A cysteine that helps hold the catalytic metal of peptide deformylase marks the site addressed here, on the enzyme from Actinomycetota. The binder is a 69-residue minibinder that meets the site with its first helix, fourth helix and C-terminal tail. All structures and effects on binding are computed, not measured.

Target sequence: MAVKKIRKIGDPVLREKCREVETIDKNVFALVEDMIDTVSDGGISGIGLAAPQIGVLKRIIIVYLDEKFETFINPEIKILDNEMLEDEEGCLSVYSIKTSVKRPRKIKLSAKNLKGDEVELEAEEMLARIFMHEIDHLNGMLFIDHLNPKARKDFLSKLNREINL

Starting binder: MPPYDVHRRVVKFLKEGGENNPEGVIELTKRLIQPTPEEEKIIEKIFDKPKVTISDVLLVLFKVMGIQL

Each mutant is made from the working design, the best so far, and compared with it. Edited positions always belong to the binder.

The first mutant carries Y4→N, in the first helix. The tyrosine rests against target S40, S45, Y64 and F69 and hydrogen-bonds to the G46 backbone. The edit is predicted to be tolerated and is not kept. Asparagine reaches only target I44 and Y64, and the contacts do not explain why this costs so little.

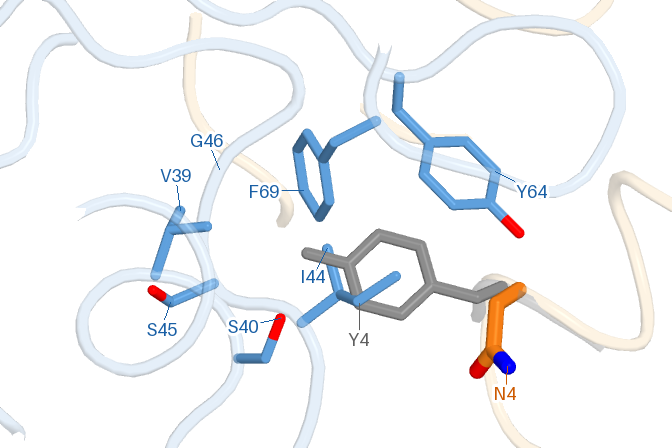
Y4→N near target S40, I44, S45, G46, Y64 and F69, with the old side chain gray, the new one orange and target residues blue. Here and below, any dashes link polar atoms that lie close in one sampled model; the text follows the consensus of the predictions, so the two can differ.

H7→F replaces a histidine on the same helix that lies against target Y64. Predicted binding is stronger, and this becomes the working design. Phenylalanine touches both Y64 and L65 of the target, and its less polar ring probably suits these hydrophobic neighbors.

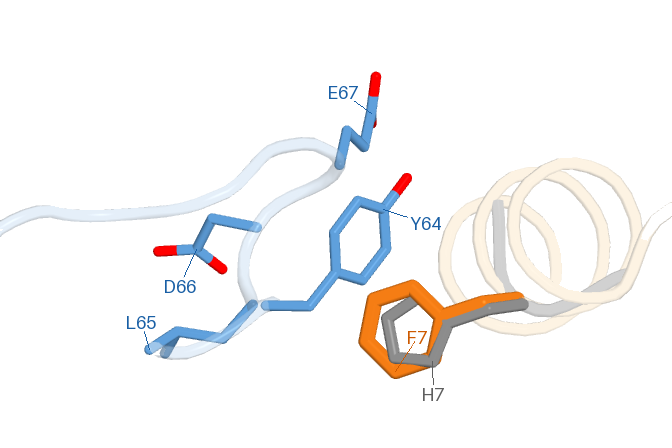
H7→F beside target Y64, L65, D66 and E67.

F7→I/L69→H changes that phenylalanine and the terminal leucine, which sits among target E89, M126, R129, I130 and H133 and forms backbone hydrogen bonds with G48 and G90. The pair is predicted to be tolerated but is not adopted. Isoleucine retains only target Y64, while histidine preserves the leucine's contacts and adds a hydrogen bond to the G90 backbone, suggesting that this pocket accepts some polarity.

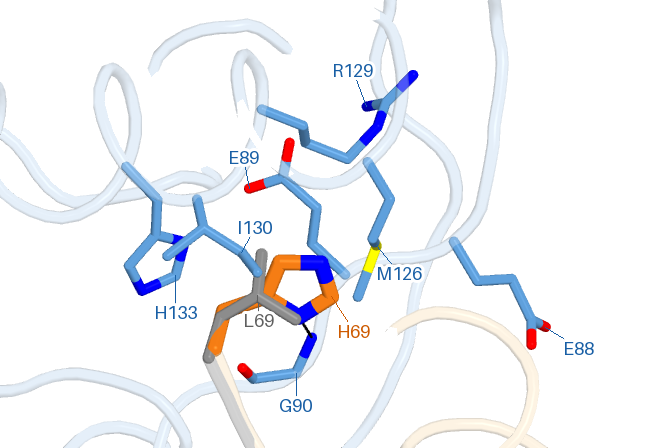
L69→H among target E89, G90, M126, R129, I130 and H133.

In the fourth helix, S55→V removes a serine that touches target M126 and hydrogen-bonds to the backbone of E124 and L127. This is predicted to destabilize the complex, so serine stays. Valine still meets M126 but has no hydroxyl, which probably leaves those backbone groups without a partner.

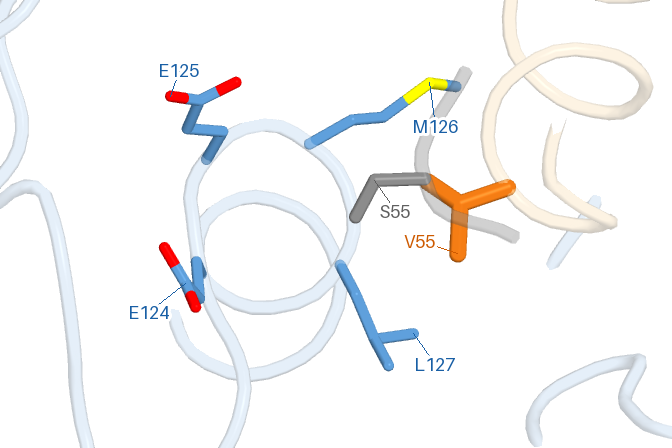
S55→V beside target E124, E125, M126 and L127.

L59→K/K63→R alters a leucine lying on target M126 and a lysine salt-bridged to target D87. Predicted binding is about the same, and neither edit is retained. K59 now pairs with target D87 and R63 with E88, so the added charge pairing may simply offset the lost hydrophobic contact.

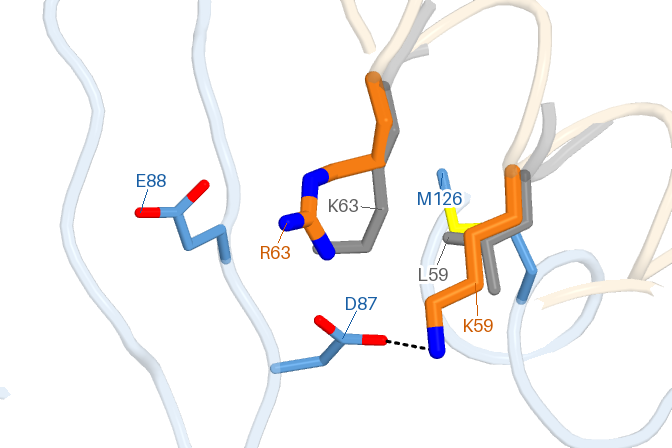
L59→K/K63→R near target D87, E88 and M126.

E27→A/L58→Y combines a second-helix position that has no steady target contact with a fourth-helix leucine nestled against target I47, L127 and I130. The combination is predicted to be advantageous, and both edits enter the working design. Tyrosine keeps the leucine's partners, adds target M126 and hydrogen-bonds to the Y64 backbone. Fuller occupation of this hydrophobic patch is a plausible cause, although A27, still away from the target, is not tested separately.

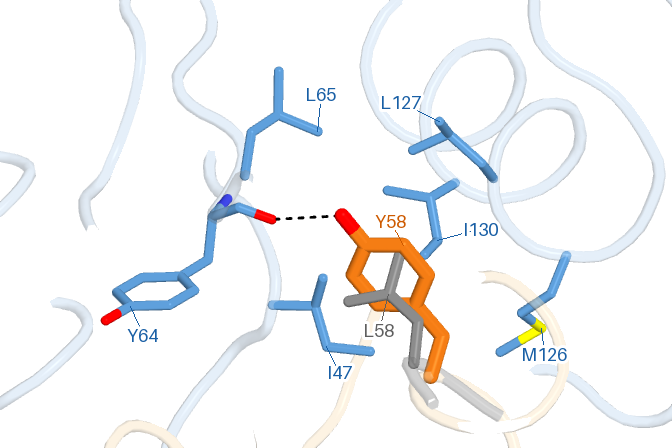
L58→Y among target I47, Y64, L65, M126, L127 and I130.

In F7→M/K63→R, the phenylalanine being replaced now touches target Y64 and D66, and the lysine pairs with target D87 and E88. The edits are predicted to be tolerated, leaving the working design unchanged. Methionine keeps Y64 and arginine keeps D87, which may be enough at these positions.

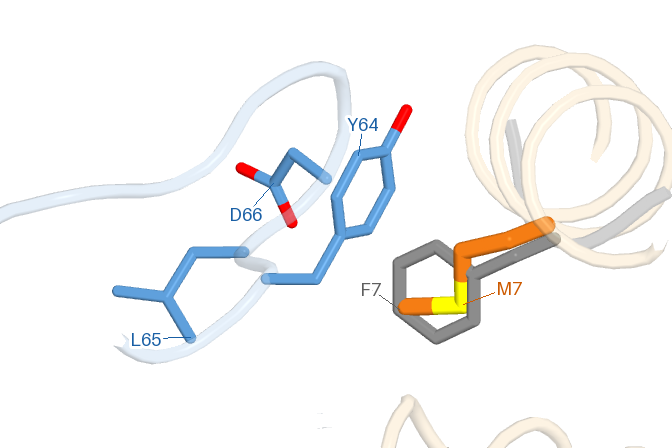
F7→M beside target Y64, L65 and D66.

F7→R/Y58→E puts charges in place of the phenylalanine on target Y64 and D66 and the tyrosine in the patch around target I47 and I130. Predicted binding is far weaker, and the mutant is discarded. The model cannot place this binder reliably, so no new contacts can be described. Burying a glutamate among hydrophobic residues would be costly, but the arginine may also contribute.

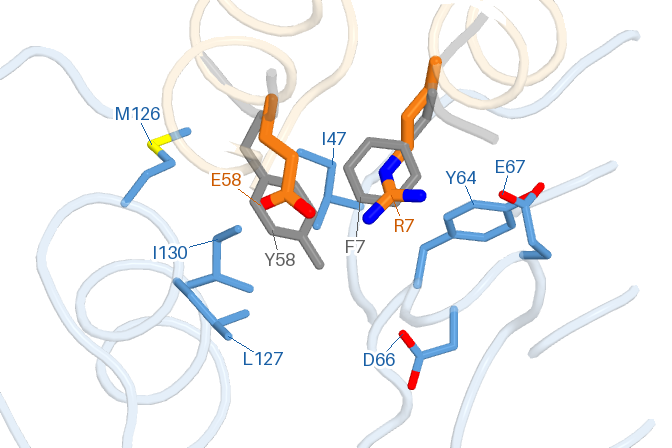
F7→R/Y58→E with target I47, Y64, D66, E67, M126, L127 and I130.

F7→R/K63→I replaces the same phenylalanine along with the lysine that bridges target D87 and E88. This is predicted to be strongly damaging and is set aside. Arginine touches target Y64 without pairing with the nearby acids, isoleucine only grazes target K98, and binder K15 loses its salt bridge to target D66. Lost charge pairing, a poorly suited arginine or both could be responsible.

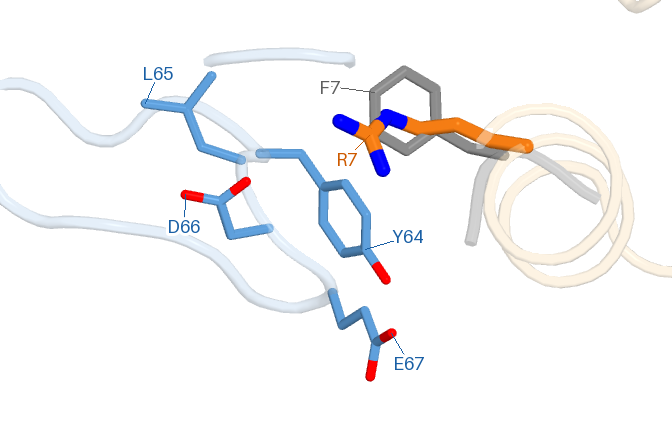
F7→R beside target Y64, L65, D66 and E67.

F7→M/Y58→W again changes the ring on target Y64 and D66, together with the tyrosine touching target I47, M126, L127 and I130. The pair is predicted to stabilize the complex and becomes the working design. Methionine stays on Y64, while tryptophan lies against target I47, Y64 and I130 and hydrogen-bonds to the backbone of Y64 and L65. Binder V11 and I54 also reach target D66. Since methionine brought no gain in its earlier pairing, the larger ring is the likelier cause, though it is not tested alone.

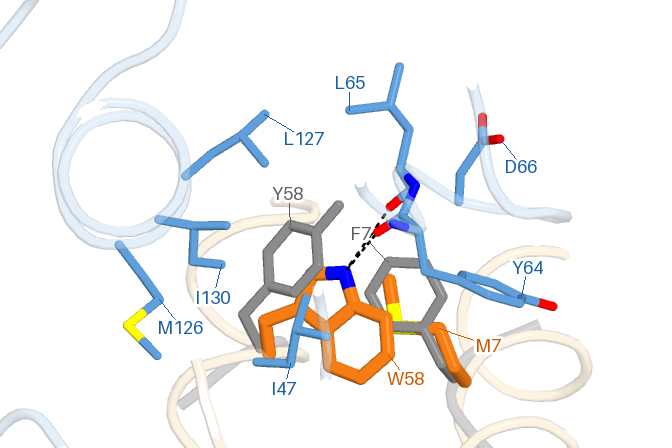
F7→M/Y58→W with target I47, Y64, L65, D66, M126, L127 and I130.

In the tail, I67→Q replaces an isoleucine lying along target S45, G46 and I47. Predicted binding is much weaker, and isoleucine is retained. Glutamine hydrogen-bonds to S45 and the G46 backbone, but these bonds apparently cannot make up for the loss of a branched hydrophobic group against the loop.

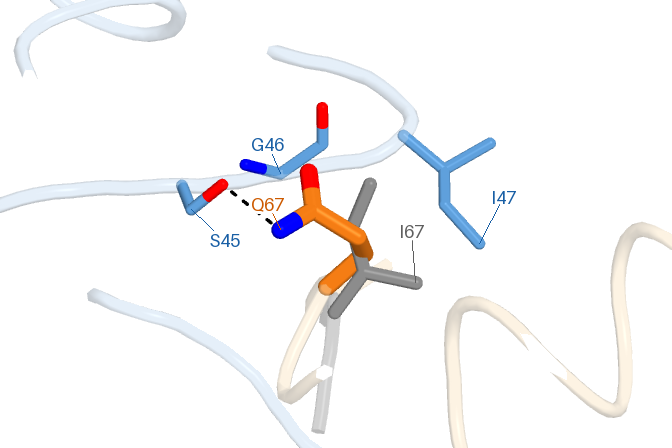
I67→Q beside target S45, G46 and I47.

W58→M/F62→D exchanges the tryptophan between target I47, Y64 and I130 and a phenylalanine covering target E88, E89, G90, K98 and M126. A large destabilization of the complex is predicted, so both rings stay. Methionine touches only target I47 and M126, and aspartate gains a salt bridge to K98 but leaves the E88 to G90 stretch. Reduced packing at either position could account for the result.

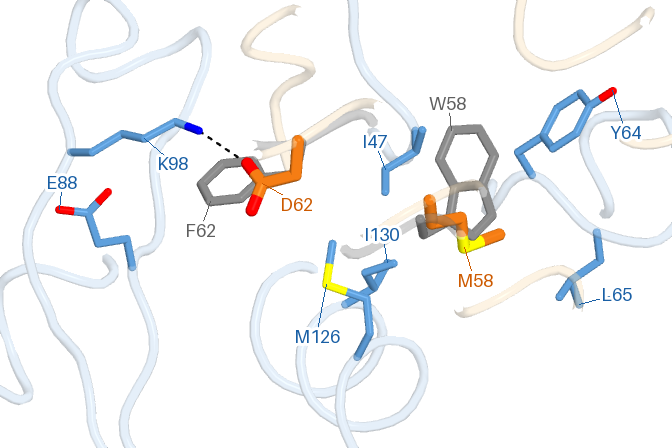
W58→M/F62→D with target I47, Y64, L65, E88, K98, M126 and I130.

Y4→D returns to the tyrosine against target S40, S45, Y64 and F69. The edit is predicted to be severely damaging and is dropped. Aspartate touches target I44 and Y64, just as the tolerated asparagine did, so contacts alone do not explain the difference. Its charge, or the changes made to the working design since then, may matter.

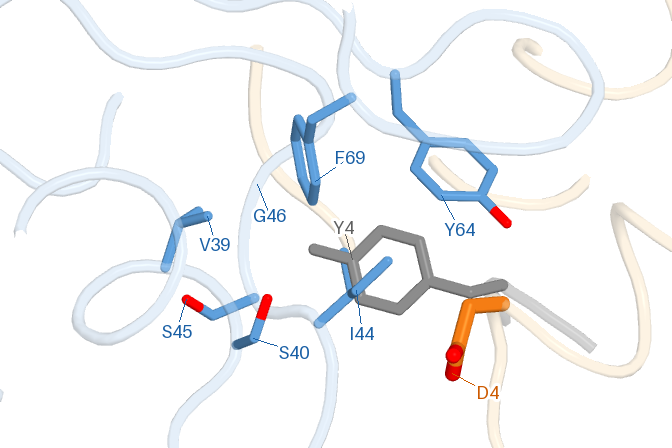
Y4→D near target S40, I44, S45, G46, Y64 and F69.

V11→T changes a first-helix valine that touches target D66. Predicted binding is essentially unchanged, and valine stays. Threonine makes the same contact, probably because its shape is so similar.

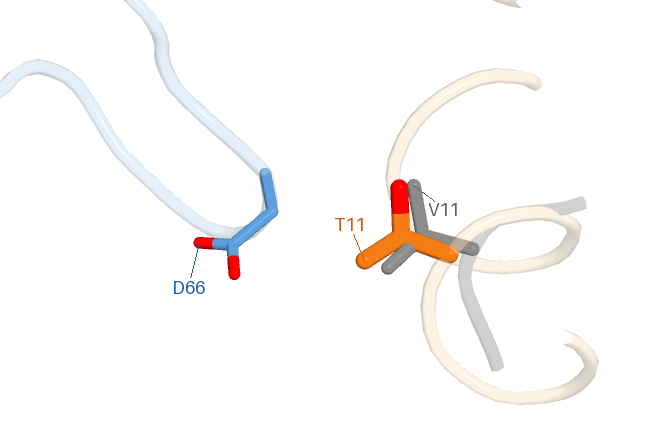
V11→T beside target D66.

Y4→M/R8→L replaces that same tyrosine at position 4 and an arginine hydrogen-bonded to target Y64. With these edits predicted binding is far weaker, and neither is carried forward. Methionine reaches only target I44 and Y64, and leucine rests on target E67. Both original hydrogen bonds are gone, but the effects of the edits cannot be separated.

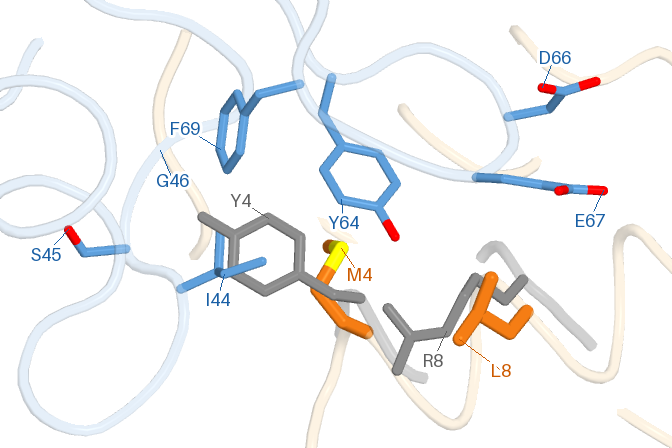
Y4→M/R8→L near target I44, S45, G46, Y64, D66, E67 and F69.

Y4→T puts a small, uncharged residue in place of the ring that spans target S40 to F69. It is predicted to destabilize the complex greatly and is rejected. Threonine also touches just target I44 and Y64, so charge cannot be the whole explanation at this position. This working design may depend on the tyrosine more than the starting binder does, or asparagine may be an exception.

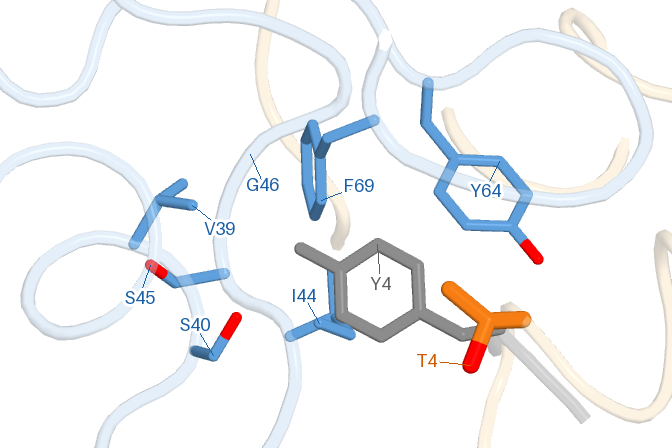
Y4→T near target S40, I44, S45, G46, Y64 and F69.

F62→I/L69→F alters the ring over target E88 to G90 and the terminal leucine beside target I130 and H133. The pair is predicted to be highly damaging and is not kept. Isoleucine loses the E88 to G90 contacts. The new phenylalanine keeps the leucine's packing partners but not its backbone bond to target G48, and binder S55 loses its hydrogen bonds. A poorly covered surface, a crowded pocket or both may be at fault.

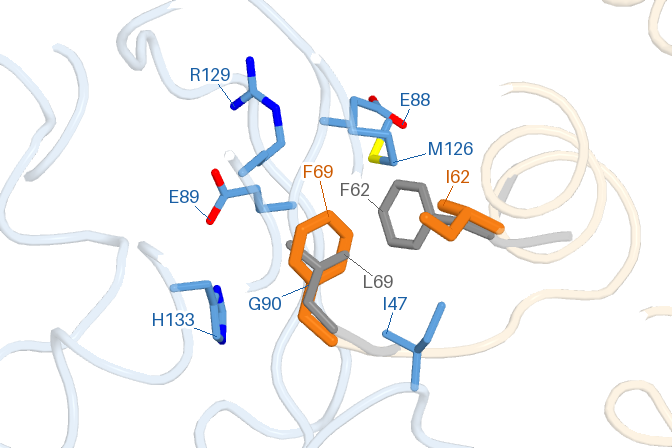
F62→I/L69→F with target I47, E88, E89, G90, M126, R129 and H133.

L59→A/L69→A shortens the leucine on target M126 and the one in the terminal pocket. Much weaker binding is predicted, and the working design stands. A59 still touches M126, but A69 packs only against target H133 and trades its backbone bonds with G48 and G90 for one with L92. An underfilled pocket is the likelier cause, though neither edit is tested alone.

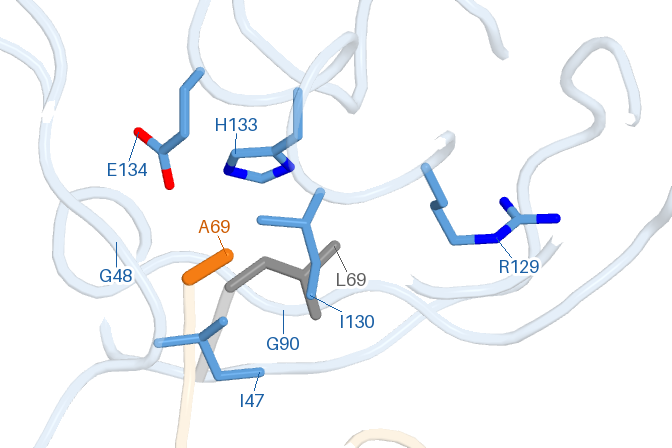
L69→A among target I47, G48, G90, R129, I130, H133 and E134.

The best design overall is the one produced by F7→M/Y58→W. It differs from the start by H7→M/E27→A/L58→W, and its predicted binding is far stronger, with a confidently modelled interface.

Final binder: MPPYDVMRRVVKFLKEGGENNPEGVIALTKRLIQPTPEEEKIIEKIFDKPKVTISDVWLVLFKVMGIQL

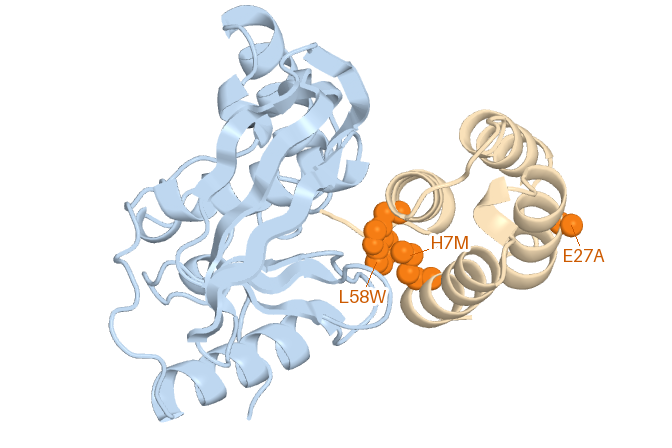
The final complex, with the target pale blue, the binder pale orange and side chains that differ from the start as orange spheres.

For this target, the predictions favor a large aromatic residue at binder position 58 that packs against target I47 and I130 and can hydrogen-bond to the Y64 backbone. They also favor tyrosine at 4, a hydrophobic residue at 7 against target Y64, serine at 55 for backbone hydrogen bonds, and phenylalanine at 62 over target E88 to G90. In the tail, they favor isoleucine at 67 and leucine or histidine at 69, with the backbone of binder Q68, never edited here, bonded to target S45 and I47. Lysine or arginine at 63 suits target D87 and E88, while positions 11 and 59 appear more permissive.

The predictions argue against aspartate or threonine at 4, valine at 55 and glutamine at 67. On the weaker evidence of paired edits, they also disfavor arginine at 7, losing the rings at 58 and 62, removing the charge at 63, and alanine or phenylalanine at 69.